# Nanobody mutations against pleckstrin homology domain-containing family J member 1

The target is pleckstrin homology domain-containing family J member 1 from lamprey (Petromyzontidae).

Target sequence: MRYNERELVSLAGQPCQRQARVQMRAWAAGKREGYKERNIKLVMNFLFYFRVDETEPVGALVLEECEVERNSLPNSNCFSLVYRGGTEQRYCFVCSSISECDEWMKLLARASYERMRRRAIGLREEIRQRTGKDPLEQYGISDESRFQLAQRKL

Starting nanobody, numbered sequentially: QVQLQESGGGLVQAGGSLRLSCAVSGSLGGDNILGWYRQAPGKQREFVASITSGGSTNYRDSVKGRFTISRDNAKNTVYLQMNSLKPEDTAVYYCNALESLSSRLRVIRFYWGQGTQVTVSS

Structure prediction before any mutation:
């Protein structure tokens, strides 16, 4: 498992960047469920979803290798998380307003980007420790860029 | 529908042993994780142990060497053998399952049992 599954449930109870009540629907393998009311909660790169007024999660969507899309109508209050690779999976969310939809899309895209960035920093450090060389120095990347990346880990 | 039902809780003296069982009814996807969590009065629920479908285990540090998780895939049951019990182990113990609905565990479903009380007297 790439995630620390033993702590995943504990993460669902941690302070979040944002939570909201939304209508949520899954579509996978050519089948589409109906919309259900969920409390959604963003913690790090995990979007947890809960039955209303419950503290135990129903599920989690990991913001890794996924795309955040607005539904096809412009100015819609709906967005989707799309997982490609093999059979496409799509999770649709109906927000209370267009503005809330915009805020969620920004946060989810940022969380997915920050996960990718943290992984790249970690891989760079592993290569440096094993080889004694910084793989990014051959491309002229500055120490200031390294500091900024490391600072965003917090 | 996946349902989890715990059994085997009770009252035991410090130093004693209990074995918890959790029967899983319904069908979990092949890439799943079964586990145990506990919650003491006034505290948040905390991880105790987990076991993957392939048999890999993880433990909370405070129970390593005292608790053993195992699973019987034929019976769809997960067990927690608890030895050298301490009053600090007193809690409601919950069975848990994580089911992956996608490859690579990017889409996850959680299931919980109702809990079984374990009380360790000093």
């Amino acid at each position: 498992m790439r995630y620390n599954e033993r702590e995943l449930v504990s993460l669902a109870g941690q302070p979040c960047q944002r939570q909201a009540r939304v209508q949520m629907r899954a579509w996978a393998a050519g089948k589409r469920e109906g919309y259900k009311e969920r409390n959604i909660k963003l913690v790090m790169n995990f979007l947890f979803y809960f039955r209303v007024d419950e503290t135990e999660p129903v599920g989690a969507l990991v913001l890794e290798e996924c795309e955040v899309e607005r539904n096809s109508l412009p100015n819609s209050n709906c967005f989707s998380l799309v997982y490609r690779g093999g059979t496409e999976q799509r999770y649709c969310f109906v927000c209370s307003s267009i503005s809330e939809c915009d805020e969620w899309m920004k946060l989810l895209a940022r969380a997915s980007y920050e996960r990718m960035r943290r992984r790249a920093i970690g891989l760079r450090e592993e290569i440096r420790q094993r080889t004694g060389k910084d793989p990014l120095e051959q491309y002229g990347i500055s120490d200031e860029s390294r500091f900024q990346l490391a600072q965003r880990k917090l | 529908q996946v349902q989890l039902q715990e059994s085997g809780g009770g009252l035991v003296q410090a130093g004693g042993s209990l074995r918890l069982s959790c029967a899983v009814s319904g069908s979990l996807g092949g890439d799943n994780i079964l586990g145990w969590y506990r919650q003491a009065p006034g505290k948040q629920r905390e991880f105790v142990a987990s076991i993957t479908s392939g048999g890999s285990t993880n433990y909370r540090d405070s129970v390593k060497g005292r608790f053993t998780i195992s699973r019987d895939n034929a019976k769809n049951t997960v067990y927690l053998q608890m030895n050298s019990l301490k009053p600090e182990d007193t809690a409601v113990y919950y069975c848990n399952a994580l089911e992956s609905l996608s490859s690579r565990l990017r889409v996850i479903r959680f299931y919980w049992g109702q809990g079984t009380q374990v009380t360790v007297s000093s």

Every structure and binding outcome here is a model's prediction, not a measurement.

## Candidate 1: R106K

Binder Arg106, in CDR3, pairs its backbone with target Val62, leans on Tyr83 and forms a salt bridge with Glu65. Predicted summary for R106K: a neutral change. Lysine keeps the backbone pairing and Tyr83 contact without the salt bridge, suggesting that the bridge is dispensable. The starting design remains the template for further mutations.

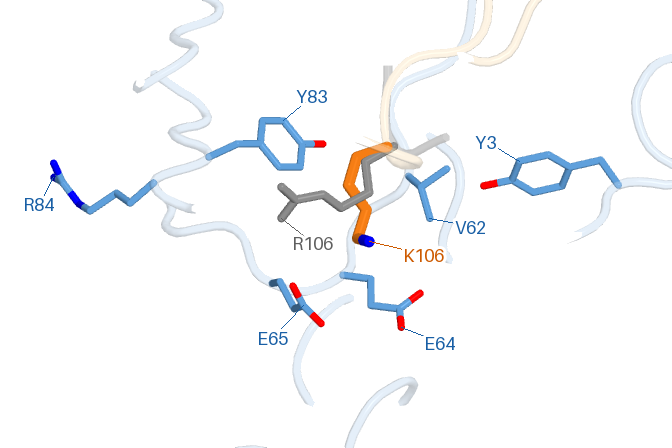
R106K near target Val62, Glu65 and Tyr83, with the old side chain gray, the new one orange and target residues blue. The close-ups each come from a single predicted structure, whose polar contacts are dashed; the description keeps to bonds found in a majority of the models.

## Candidate 2: R106G and I108A

Binder Arg106 and Ile108 make backbone hydrogen bonds to target Val62 and Ala60, respectively. The double variant is predicted to perform far worse than the template. No reliable binding mode emerges. Trimming both side chains may loosen this strand pairing, though neither mutation can be singled out.

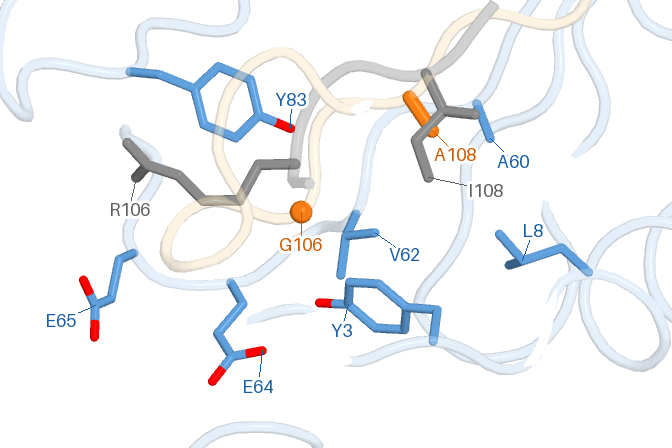
R106G and I108A with target Ala60, Val62 and Tyr83.

## Candidate 3: F110N

Binder Phe110 lies against target Leu8, Val9, Phe48 and Pro57 through Ala60, pairing its backbone with Val58. Predicted binding verdict for F110N: steady. However, the nanobody docks differently, with Asn110 hydrogen-bonding to target Gln89, so this says little about whether the original arrangement can spare the ring. The template stays.

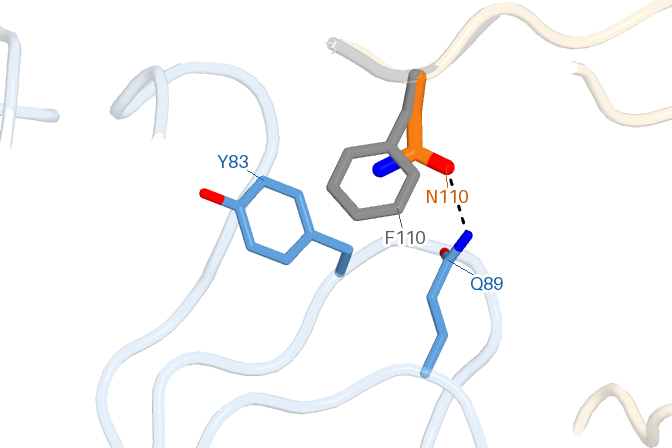
F110N near target Tyr83 and Gln89, with the old binder overlaid on the new pose.

## Candidate 4: S50R

Binder Ser50, in CDR2, just grazes target Glu5. Modelled binding after S50R is sharply reduced. The model cannot place the nanobody with confidence. Despite the nearby negative charge, arginine may simply be too large for this spot.

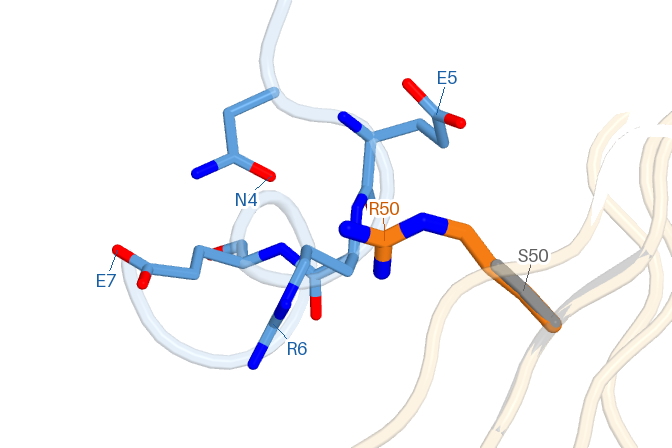
S50R overlaid on the earlier pose, near target Glu5 and Arg6.

## Candidate 5: L101S and F110Y

Binder Leu101 has a backbone hydrogen bond to target Gln89, while Phe110 covers the patch around Leu8 and Val9. With L101S and F110Y, the template is expected to remain much the better binder. The variant has no dependable pose. The added hydroxyl might suit that greasy patch poorly, or losing leucine might unsettle CDR3.

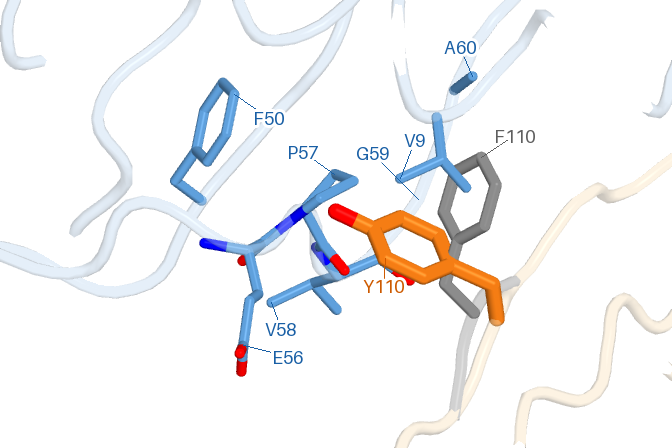
F110Y overlaid on the earlier pose, near target Val9, Pro57 and Val58.

## Candidate 6: R106Q and V107H

Binder Arg106 bridges to target Glu65, and Val107 rests against target Leu61, Tyr83 and Tyr91. The nanobody bearing R106Q and V107H outperforms the template in the prediction and replaces it.

Gln106 keeps the Val62 pairing and hydrogen-bonds to the backbone of target Glu64. His107 still touches target Leu61 and adds hydrogen bonds to Tyr49 and Tyr91. A polar ring plausibly suits these tyrosines, although this pair alone cannot apportion the credit.

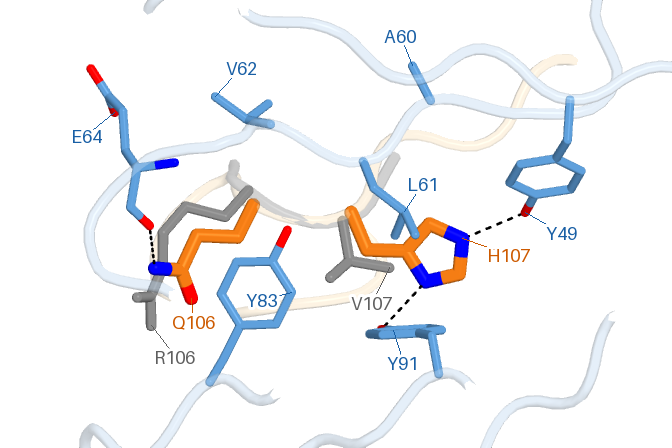
R106Q and V107H with target Tyr49, Leu61, Glu64 and Tyr91.

## Candidate 7: R104L

Binder Arg104 forms a salt bridge with target Glu65 and touches Gly85. Predicted summary for R104L: no real change. Leucine keeps only the Gly85 contact, and binder Gln106 loses its bond to target Glu64. Neither polar interaction seems essential, and the template stays.

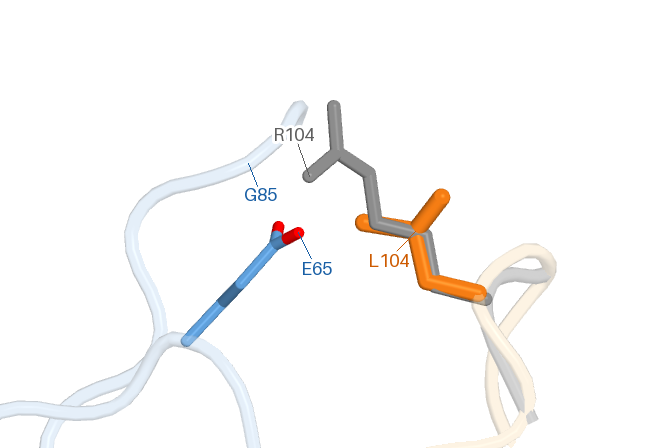
R104L beside target Glu65 and Gly85.

## Candidate 8: R104Y

The same binder arginine, beside target Glu65 and Gly85, now becomes aromatic. The R104Y variant is predicted to perform on par with the template, which stays. Tyrosine retains the Gly85 contact, while binder Arg109 gains a salt bridge with target Glu33. Position 104 apparently tolerates large uncharged residues.

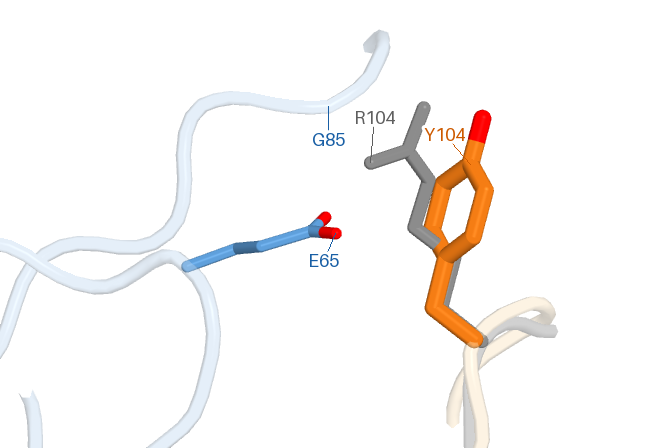
R104Y beside target Glu65 and Gly85.

## Candidate 9: Q106I

Binder Gln106 touches target Tyr83 and bonds to the backbones of Val62 and Glu64. Predicted binding verdict for Q106I: worsened. Isoleucine keeps the Val62 pairing and reaches target Gln89 but loses the Glu64 bond. Since R104L loses that bond harmlessly, branching close to the backbone may be the larger problem.

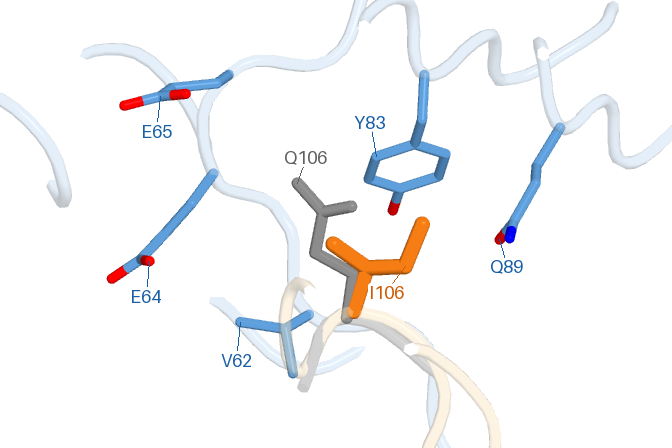
Q106I with target Val62, Glu64, Tyr83 and Gln89.

## Candidate 10: S50F and I108N

Binder Ser50 brushes target Glu5, while Ile108 contacts Tyr3 and Leu8 and pairs with Ala60. Computed binding after S50F and I108N falls steeply. No trustworthy complex forms. Crowding at 50 or a polar group among hydrophobic neighbours at 108 could be responsible.

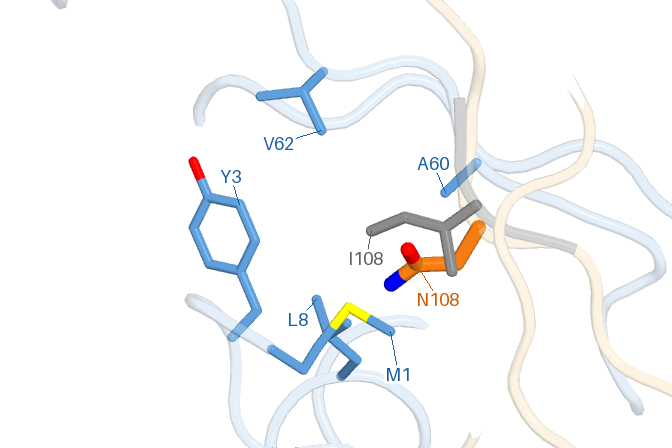
I108N overlaid on the earlier pose, near target Tyr3, Leu8 and Ala60.

## Candidate 11: L105M

Binder Leu105 lies against target Arg2. With L105M, the template is predicted to be outperformed, so the mutation carries forward. Methionine touches both Met1 and Arg2, and its longer, flexible chain probably covers the target's N-terminus better.

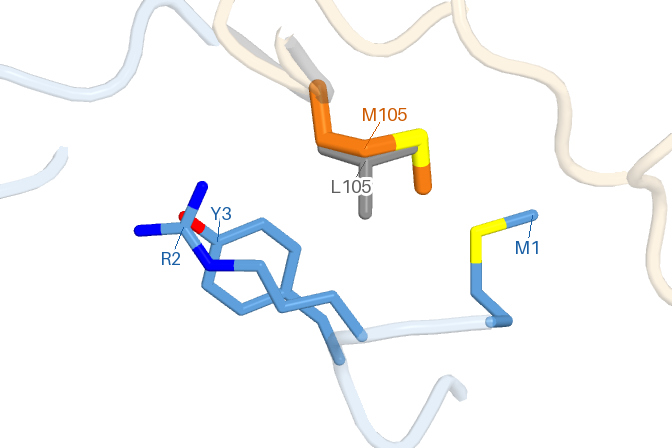
L105M with target Met1, Arg2 and Tyr3.

## Candidate 12: L101W and F110S

Binder Leu101 now only skims target Gln89, whereas Phe110 contacts Leu8, Val9 and Pro57 through Gly59. The nanobody bearing L101W and F110S falls far below the template in the prediction. Its placement is uncertain. Serine would leave the hydrophobic patch uncovered, but the bulky tryptophan could also contribute.

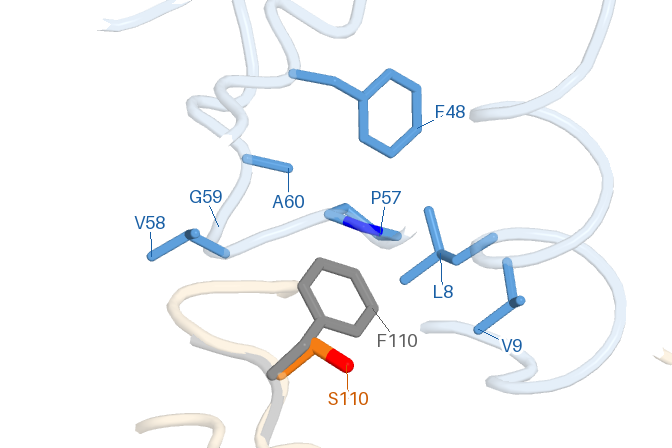
F110S overlaid on the earlier pose, near target Leu8, Val9 and Val58.

## Candidate 13: H107V

Binder His107 hydrogen-bonds to target Tyr49 and Tyr91 and touches Leu61. Predicted summary for H107V: a setback. The nanobody adopts another pose, with Val107 against target Tyr3. This reversion isolates the histidine and suggests that its tyrosine contacts help hold CDR3 in place.

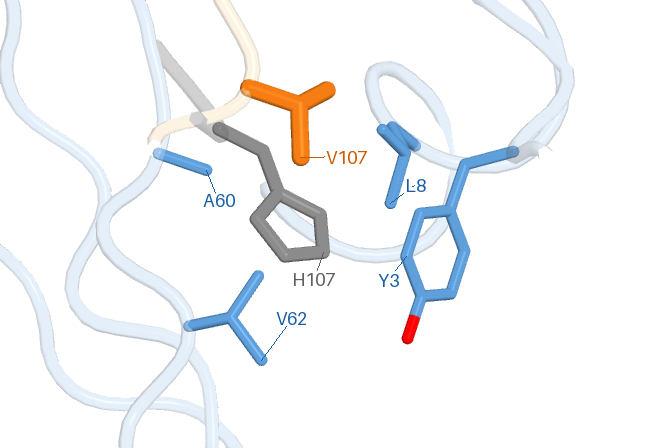
H107V near target Tyr3 and Leu8, with the old binder overlaid on the new pose.

## Candidate 14: Q106W

Binder Gln106 meets target Val62, Glu64 and Tyr83. The Q106W variant is expected to match the template, which keeps glutamine. Tryptophan preserves both hydrogen bonds and adds contact with target Glu65 and Gly85. There seems to be room for bulk here, but little reward.

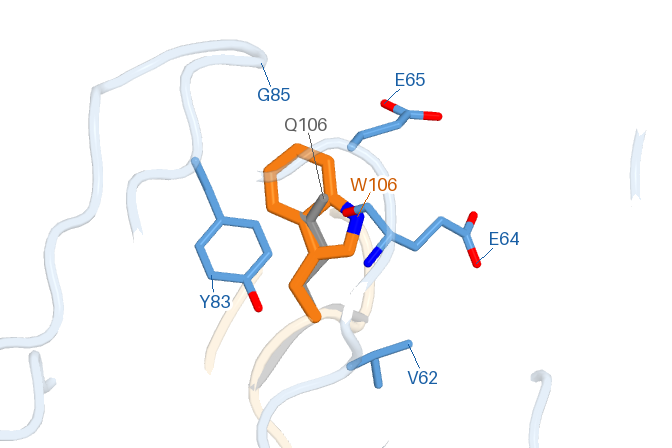
Q106W with target Val62, Glu64, Glu65, Tyr83 and Gly85.

## Candidate 15: R104D and R109Y

Binder Arg104 contacts target Arg2, Glu65 and Gly85. Binder Arg109 hydrogen-bonds to the backbone of target Val58, close to the like-charged Arg38. Predicted binding verdict for the pair: much worse.

Asp104 keeps only a faint contact with Arg2, and Tyr109 touches Val58 without the hydrogen bond. Since uncharged residues are tolerated at 104, repulsion from Glu65 is plausible, but R109Y could matter as much.

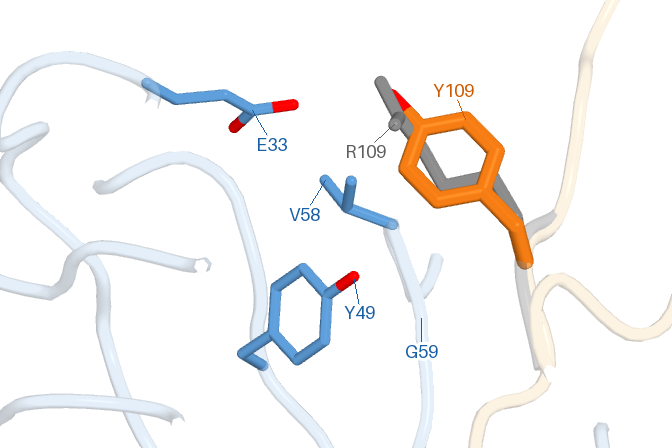
R109Y with target Glu33, Tyr49, Val58 and Gly59.

## Candidate 16: I108T

Binder Ile108 rests on target Tyr3 and pairs with Ala60. Modelled binding after I108T is greatly reduced. Threonine keeps the pairing and touches Leu8 instead, while binder Asp31 and Leu98 lose target Met1, and binder Asn96 loses its bond to Glu5. A larger hydrophobic side chain probably helps seat the target's N-terminus, consistent with both pairs that mutate 108.

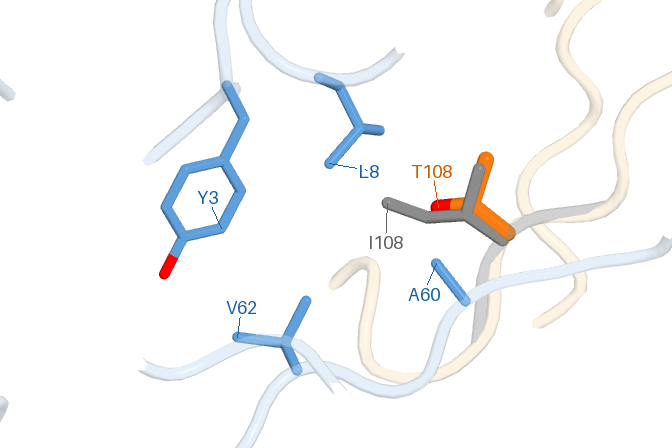
I108T with target Tyr3, Leu8, Ala60 and Val62.

## Candidate 17: M105Y

Binder Met105 touches target Met1 and Arg2. With M105Y, the template is predicted to be surpassed, and the variant takes over. Tyrosine keeps both contacts and adds packing and a backbone hydrogen bond with target Tyr3. The broad ring likely supports more of this terminal stretch.

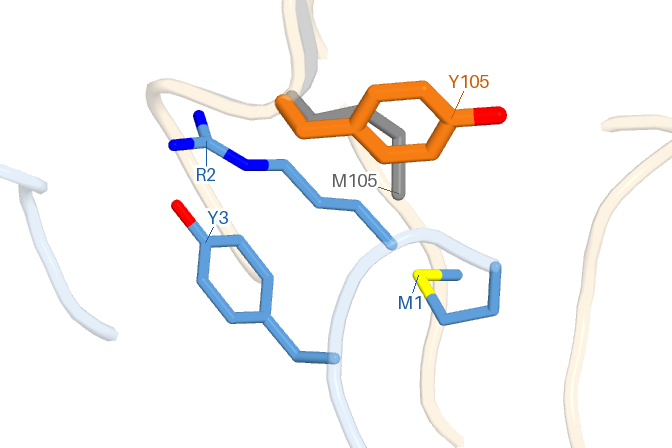
M105Y with target Met1, Arg2 and Tyr3.

## Candidate 18: L98E

Binder Leu98, early in CDR3, sits against target Met1 and Glu5. The nanobody bearing L98E badly underperforms the template in the prediction. The pose shifts, leaving Glu98 in weak contact with target Tyr3, Asn4, Leu8 and Val9, and binder Asp31 and Ile33 lose Met1. The carboxylate probably repels Glu5 and makes a poor partner for methionine.

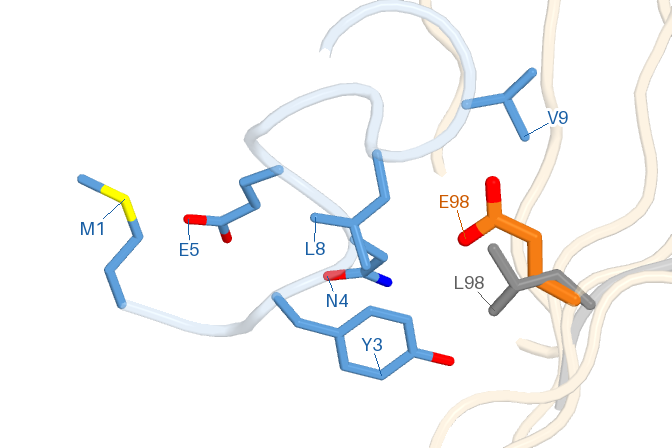
L98E with target Met1, Tyr3, Glu5 and Leu8.

## What this target wants from a binder

The best design is candidate 17, carrying L105Y, R106Q and V107H relative to the start. It is predicted to bind far better than the starting nanobody, with a confidently modelled interface.

Final sequence: QVQLQESGGGLVQAGGSLRLSCAVSGSLGGDNILGWYRQAPGKQREFVASITSGGSTNYRDSVKGRFTISRDNAKNTVYLQMNSLKPEDTAVYYCNALESLSSRYQHIRFYWGQGTQVTVSS

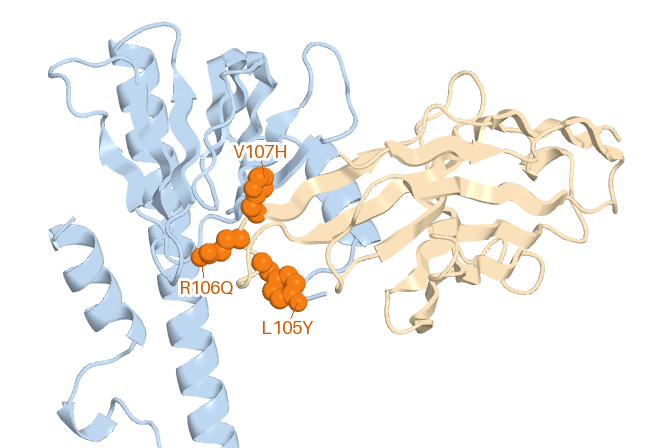
The final complex, with the target pale blue, the binder pale orange and side chains that differ from the start as orange spheres.

The predictions favor a CDR3 whose backbone at 106, 108 and 110 pairs with target Val62, Ala60 and Val58. Along that strand, they favor histidine at 107 for the target's Tyr49 and Tyr91, and hydrophobic isoleucine at 108. Phenylalanine is the cautious choice at 110, since its only isolated replacement changes the pose. For the target's N-terminus, they favor leucine at 98 and a large residue at 105, with tyrosine the best tried.

Binder positions 104 and 106 look more permissive, and neither appears to need a salt bridge with target Glu65. The predictions argue against bulk at 50, negative charge at 98, isoleucine at 106, valine at 107 and small or polar residues at 108. Aspartate at 104, tyrosine at 109 and mutations at 101 are also suspect, but appear only in pairs.